The target was a bacterial (2Fe-2S) ferredoxin domain-containing protein.

Target sequence: MNLEQLKQLKEKAQKQIALRESGKKYRVVVSMGTSGIAAGAREVMKTMLDELEKRGIESVEVAVTGEIGMVDAEPVVRVEEAGGEKTTYAKVNPEIARQIVVEHLEKGKKVESVAVGKAKEQE

Starting binder sequence: GLSPGQRLFITIMRAMQIVAEIDRELRKIEGPTEDDMLRVFQEVIAKYKDDPPLHQHAIVLGADFIERQIAALRRRLAAQ

Structure prediction before any mutation:
């Protein structure tokens, strides 16, 4: 196997994971690289999953990535909307994770106090 | 039973342990090459192929780890 084949295998696995969650309104990606784990990304993910279940929210796919090397910004949570809009939250702790679920994922309102830089970018 | 969220969380935690397994196997090799890194990845993830959700998450996280290891090696060699 070479590096290109590794990237293709990763992409295939990502697509297979995503097929289980097709049709969701939001996709939430938690960075689980080594530095993200050290900064508390496991607790963030668990808090978000628990809050979604508590509120009966079924419109959200939760996913992880290990590719983000933003050490000073971790834990990073990215919210991707079905319309293509993406919002990145940095230095997320369990309380902020709960706010993201309640305000962004349930009510559709970004938690602007913790959103990083460009709150909205049409690409 | 476990809820879907609890199953996902456990699967992710297990996948992270598989990445740690890849790391441990790489540390047994003195001066590992890109080919060594790719071979270790394949050998370790193959052990979990009969649990597709676990296997798929281990591929995603493990591939990210290997890509970072390869990138770091290439930077070190380019600086020589």
């Amino acid at each position: 196997m070479n590096l290109e084949q590794l990237k293709q295998l990763k992409e295939k696995a990502q697509k297979q994971i995503a097929l289980r969650e097709s049709g969701k309104k939001y996709r939430v990606v938690v960075s689980m690289g080594t530095s993200g784990i050290a900064a508390g990304a496991r607790e963030v993910m668990k808090t978000m999953l628990d809050e979604l279940e508590k509120r009966g929210i079924e419109s959200v796919e939760v996913a992880v990535t290990g590719e983000i090397g933003m050490v000073d910004a971790e834990p990073v949570v990215r919210v991707e909307e079905a319309g293509g809009e993406k919002t990145t939250y940095a230095k997320v702790n369990p309380e902020i994770a709960r706010q993201i679920v309640v305000e962004h994922l349930e009510k559709g309102k970004k938690v602007e106090s913790v959103a990083v830089g460009k709150a909205k970018e049409q690409e | 039973g476990l809820s879907p969220g609890q199953r996902l969380f456990i699967t992710i935690m297990r996948a992270m342990q598989i990445v740690a397994e890849i790391d441990r196997e790489l540390r047994k090799i003195e001066g590992p090459t890109e080919d060594d890194m790719l071979r270790v990845f394949q050998e370790v993830i193959a052990k979990y192929k009969d649990d597709p959700p676990l296997h798929q998450h281990a591929i995603v996280l493990g591939a990210d780890f290997i890509e970072r290891q390869i990138a770091a090696l290439r930077r070190r060699l380019a600086a020589q």

All structures and binding effects here are model predictions, so experiments might show something different.

## Variant 1: D23A

D23A removed a negative charge from the binder's first helix, where the aspartate had no lasting contact with the target. Predicted binding was about the same, and the edit was not kept. The alanine made no steady contact either, which probably explains the indifference. Elsewhere, binder F9 met target M45 and binder R68 met target E67, without evident benefit.

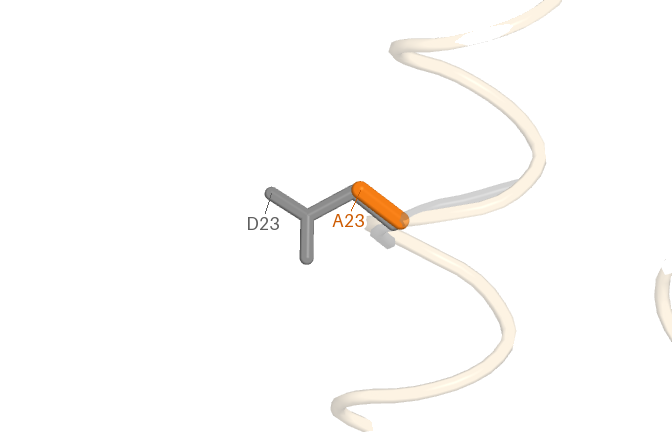
D23A, with the old side chain gray and the new one orange; target residues, blue in the close-ups, are here too distant to be drawn. Throughout, dashed lines are the polar contacts of just the one model drawn; the text goes by what most predictions agree on, which may be fewer bonds.

## Variant 2: H57I

In the binder's third helix, H57 rested against target I17, and H57I replaced its ring with a branched hydrocarbon. The variant was a poorer predicted binder than the starting design and was dropped. The isoleucine only grazed target I17 and V64. A hydrophobic residue might seem a natural partner for I17, but the reach and flat shape of histidine apparently mattered more.

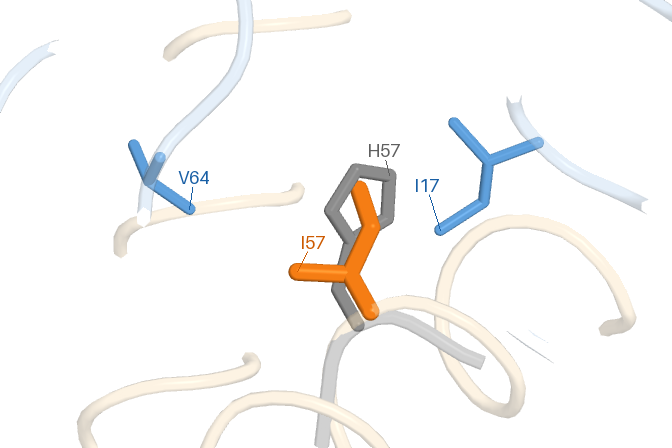
H57I beside target I17 and V64.

## Variant 3: P53A

P53A changed a proline near the start of the third helix that only brushed target R20. The edit was computed to be neutral, so the starting design stayed. Alanine remained just as marginal to R20, suggesting that the interface depended little on the proline ring.

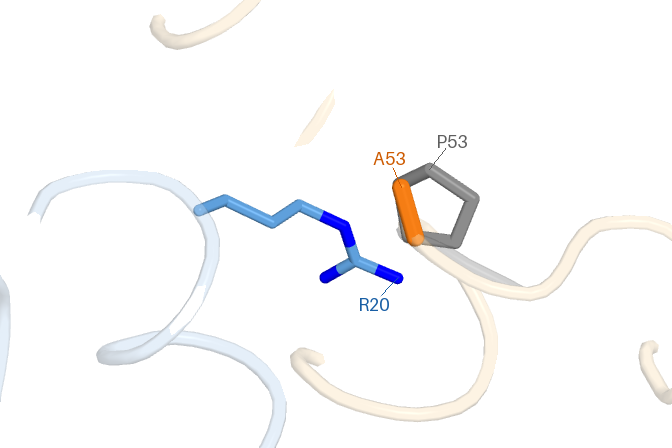
P53A near target R20.

## Variant 4: P52E

The neighboring binder proline also lay at the fringe of target R20, and P52E put a negative charge in its place. Predicted binding hardly changed, and the edit was set aside. Glutamate can form a salt bridge with arginine, but this one made only glancing contact. Having an opposite charge nearby was apparently not enough.

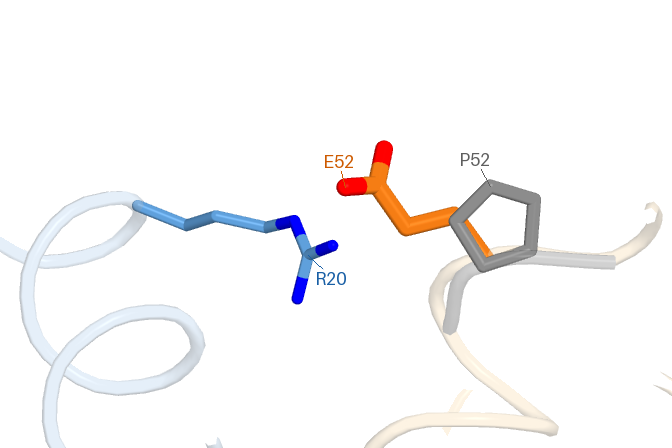
P52E near target R20.

## Variant 5: M16L, P52E and Q56E

This variant combined P52E with M16L in the first helix and Q56E in the third. Binder M16 had lain against target R42 and P52 had skimmed R20, while Q56 had hydrogen-bonded to target Q16 and R20 and packed against Q16 and I17. Predicted binding was stronger, and all three edits entered the best design so far.

Binder E56 kept the packing and traded the hydrogen bonds for a salt bridge with target R20. L16 found hydrophobic partners in target M32 and I37, and binder F9 added target M45. E52 still scarcely reached R20. Since P52E alone had been neutral, the salt bridge and the leucine's packing are the likelier causes, though their contributions cannot be separated.

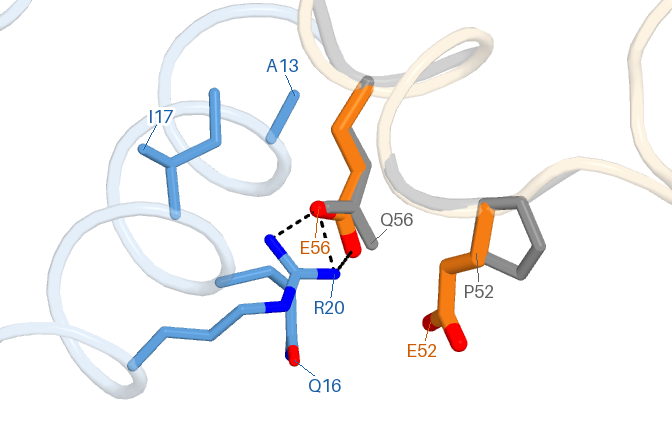
Q56E and P52E with target A13, Q16, I17 and R20.

## Variant 6: E67I

Binder E67, in the third helix, leaned on target K7 and formed a salt bridge with K10. E67I made the position hydrophobic. The result was a comparable predicted binder and was not adopted. The isoleucine lightly touched target L3, L6 and K7. The lost bridge may have mattered little because binder D64 also paired with K10, and now packed against it too.

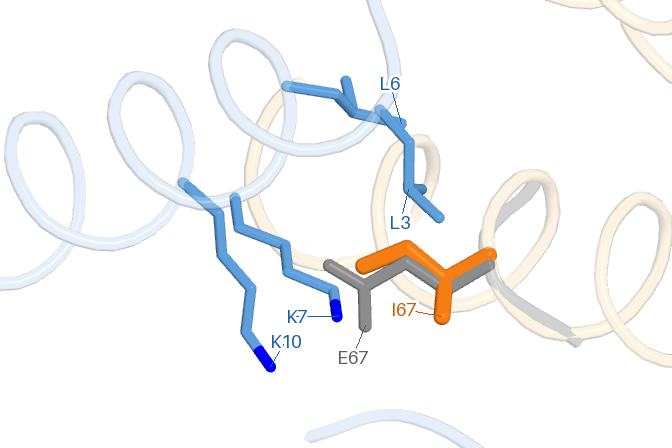
E67I among target L3, L6, K7 and K10.

## Variant 7: I12R

I12R put a long, charged side chain in the first helix, where isoleucine had nestled against target M45 and V64. The edit was computed to be unfavorable, and I12 stayed. The arginine found no steady partner and the binder shifted: its L8 left target M45 and V62 for E21, and its S3 lost a hydrogen bond to target E53. The hydrophobic patch probably could not accommodate a charge, which is costly to remove from water.

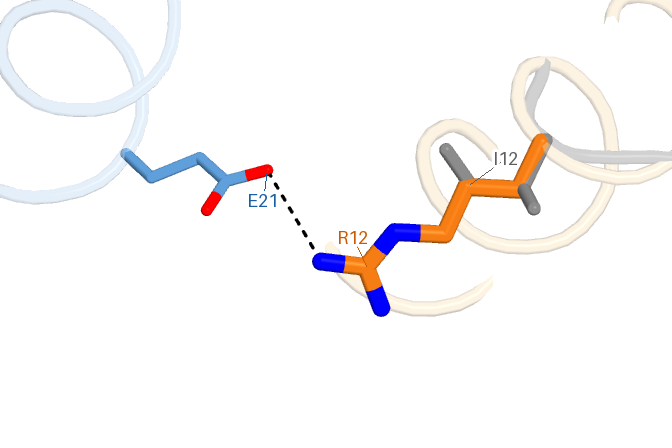
I12R with target E21, the old binder overlaid on the new pose.

## Variant 8: S3R

Binder S3 sat in the loop before the first helix, hydrogen-bonded to target E53. With S3R, predicted binding was essentially unchanged, so the serine remained. The arginine packed against E53 and formed a salt bridge with it, while binder R68 reached target I68. The cost of immobilizing a long, flexible side chain may have offset the attraction.

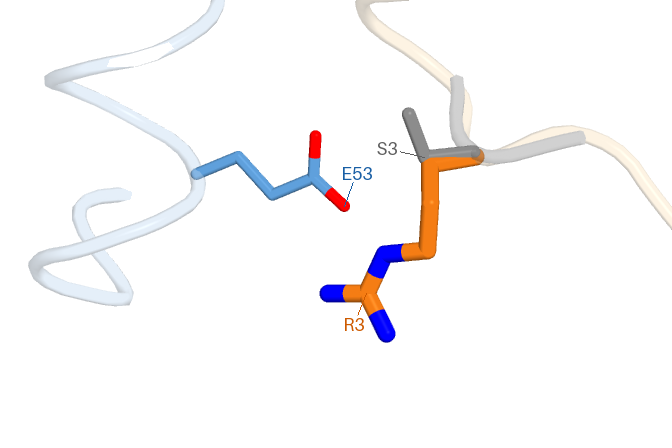
S3R next to target E53.

## Variant 9: L8V

L8V shortened a first-helix side chain that had been in contact with target M45 and V62. Predicted binding was weaker than for the best design so far, and the leucine was retained. Valine lost M45 and only just reached V62. Both residues are hydrophobic, so the likely problem was length: one carbon fewer left the patch incompletely covered.

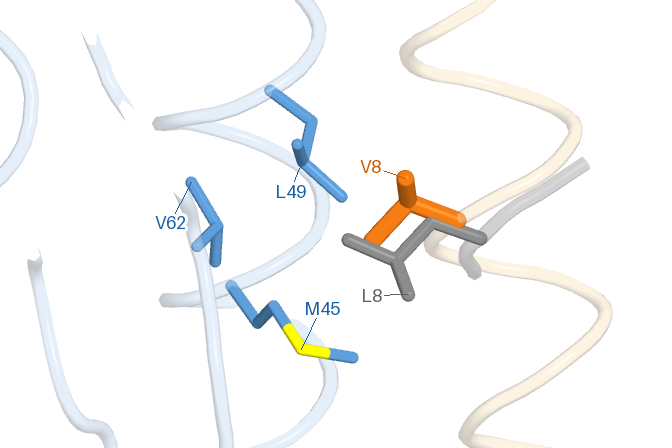
L8V with target M45, L49 and V62.

## Variant 10: L61W

From the third helix, binder L61 lay against V64 and T65 on a target strand. L61W introduced a large double ring there. This variant was a far poorer predicted binder and was discarded. The tryptophan touched target M32 and V64 but not T65, and binder D64 lost both its packing against target G66 and its hydrogen bond to that residue's backbone. The added bulk probably wedged the helix away from the strand and the loop after it.

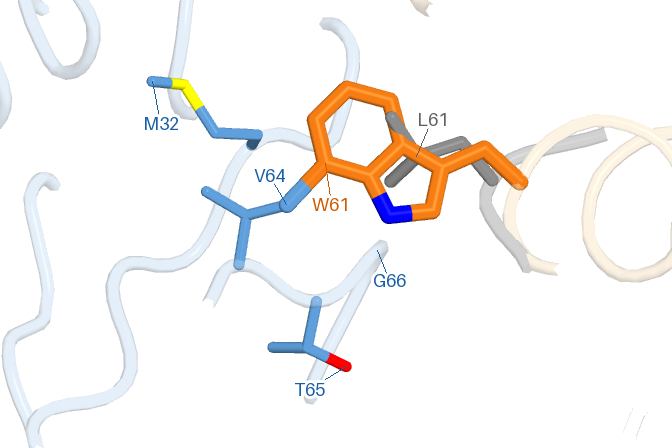
L61W with target M32, V64, T65 and G66.

## Variant 11: E67Y

E67Y placed an aromatic ring where the binder's glutamate had contacted target K7 and paired with K10. Its computed effect was neutral, and it was not carried forward. The tyrosine settled against target L3 and L6 and hydrogen-bonded to the backbone of K7. With glutamate, isoleucine and tyrosine faring alike despite different contacts, this position seemed to contribute little.

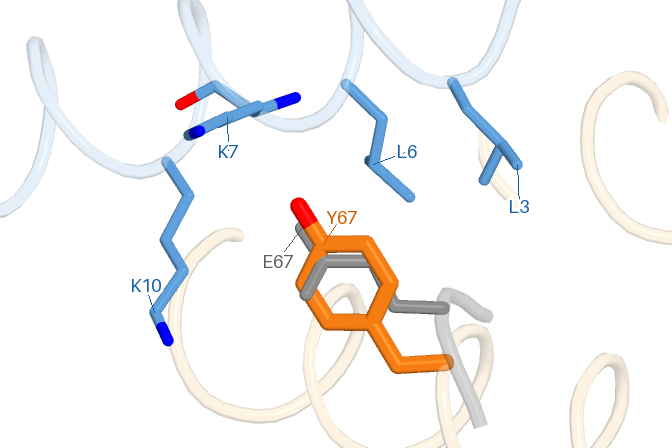
E67Y among target L3, L6, K7 and K10.

## Variant 12: M13E, L61Y and R74W

M13E changed a first-helix residue that rested on target R42. In the third helix, L61Y replaced the leucine against target V64 and T65, and R74W replaced an arginine that grazed target L3. Together the edits were computed to be strongly unfavorable, and none was kept.

E13 formed a salt bridge with target R42 and W74 packed against target L3, but Y61 held only V64. Binder L8 also lost target M45, and binder I70 lost target L3. After L61W, another large ring at position 61 is the natural suspect, although this variant did not isolate it.

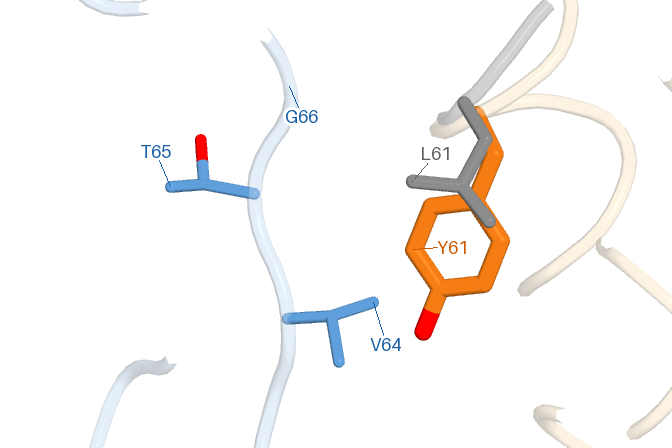
L61Y with target V64, T65 and G66.

## Variant 13: R68E

R68E reversed the charge of a third-helix residue that had marginal contact with E67 in a target loop. The variant was a better predicted binder and became the best design so far. The new glutamate packed against target I68, and binder D64 gained a hydrogen bond to the backbone of target E67. Charge alone would have argued for arginine near that acidic residue, so a closer fit to the loop is the more plausible explanation.

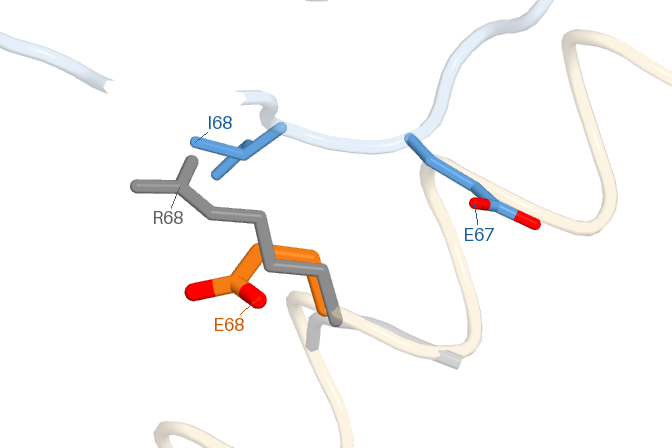
R68E beside target E67 and I68.

## Variant 14: Q42E

In the binder's second helix, Q42 lay against target M1. Q42E added a negative charge with little change of shape. The edit was computed to be favorable and joined the best design so far. The glutamate simply kept the packing against M1, so the contacts did not explain the gain. Attraction to the target's amino terminus or to lysines in its first helix is one possibility.

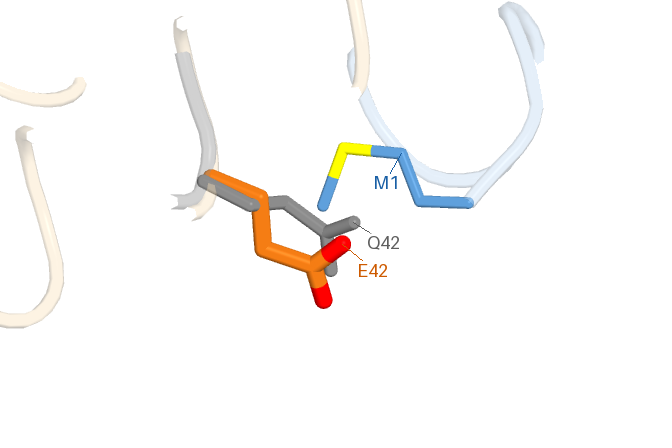
Q42E next to target M1.

## Variant 15: E68R

E68R restored arginine where the binder's glutamate had packed against target I68, this time with E42 present. Predicted binding became weaker, and E68 stayed. The arginine turned to target E67, and binder D64 lost its packing and backbone hydrogen bond with that residue. Although this also separated two negative charges, the result mirrored variant 13 and suggested that the fit to the loop outweighed their repulsion.

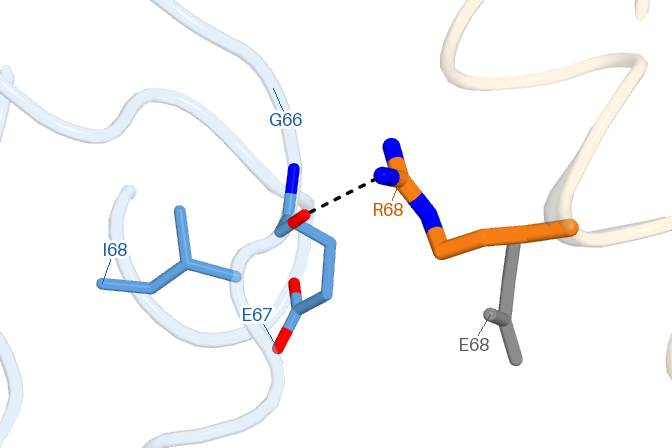
E68R with target G66, E67 and I68.

## Variant 16: R27E

R27E reversed a charge in the first helix, at a position with no persistent target contact. Predicted binding was much weaker, and the edit was rejected. The glutamate had no steady partner on the target either, yet binder D64 again lost its contacts with target E67. Direct contacts did not account for so large an effect. The arginine may have helped hold the binder's helices in place or balance its acidic residues.

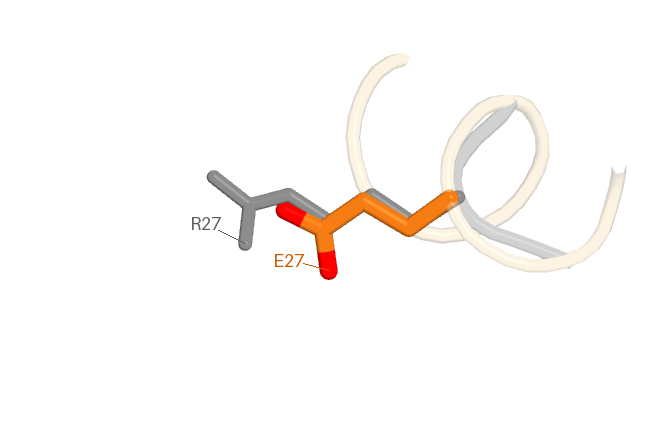
R27E, with no target residue near enough to be drawn.

## The final design

The best design overall was variant 14, a far better predicted binder than the start, with a confidently modelled interface. It carried M16L, Q42E, P52E, Q56E and R68E.

Final binder sequence: GLSPGQRLFITIMRALQIVAEIDRELRKIEGPTEDDMLRVFEEVIAKYKDDEPLHEHAIVLGADFIEEQIAALRRRLAAQ

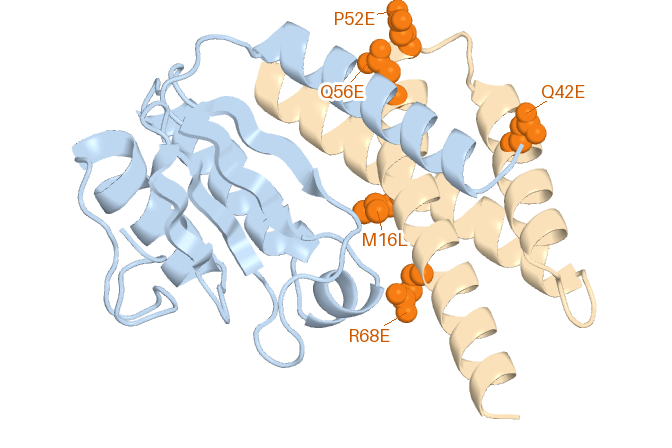
The final complex, with the target pale blue, the binder pale orange and the side chains that differ from the start as orange spheres.

## What this target wants from a binder

The predictions favor a hydrophobic face on the binder's first helix, with L8, F9 and I12 covering target M45, L49, V62 and V64, and M13 and L16 lying by target R42 and I37. Position 8 appears to need leucine's reach, and position 12 a nonpolar side chain.

Along the target's amino-terminal helix, the modelled interface rests on binder L38, F41, I59, V60, A63 and I66, nonpolar residues that were never varied. Around them, the predictions favor glutamate at 42 and histidine over isoleucine at 57. Glutamate at 56 pairs with target R20, though it and L16 were only tested within a combination.

At the target's strand and loop from V64 to I68, the favored arrangement has leucine at binder position 61, glutamate at 68, and binder D64 placed to hydrogen-bond to the loop backbone while pairing with target K10.

The predictions argue against large aromatic rings at binder position 61, arginine at 12 or 68, a shorter side chain at 8, and charge reversal at 27, even though that residue lies off the interface. Positions 3, 23, 52, 53 and 67 tolerated the edits tried, and an added salt bridge did not by itself ensure stronger predicted binding.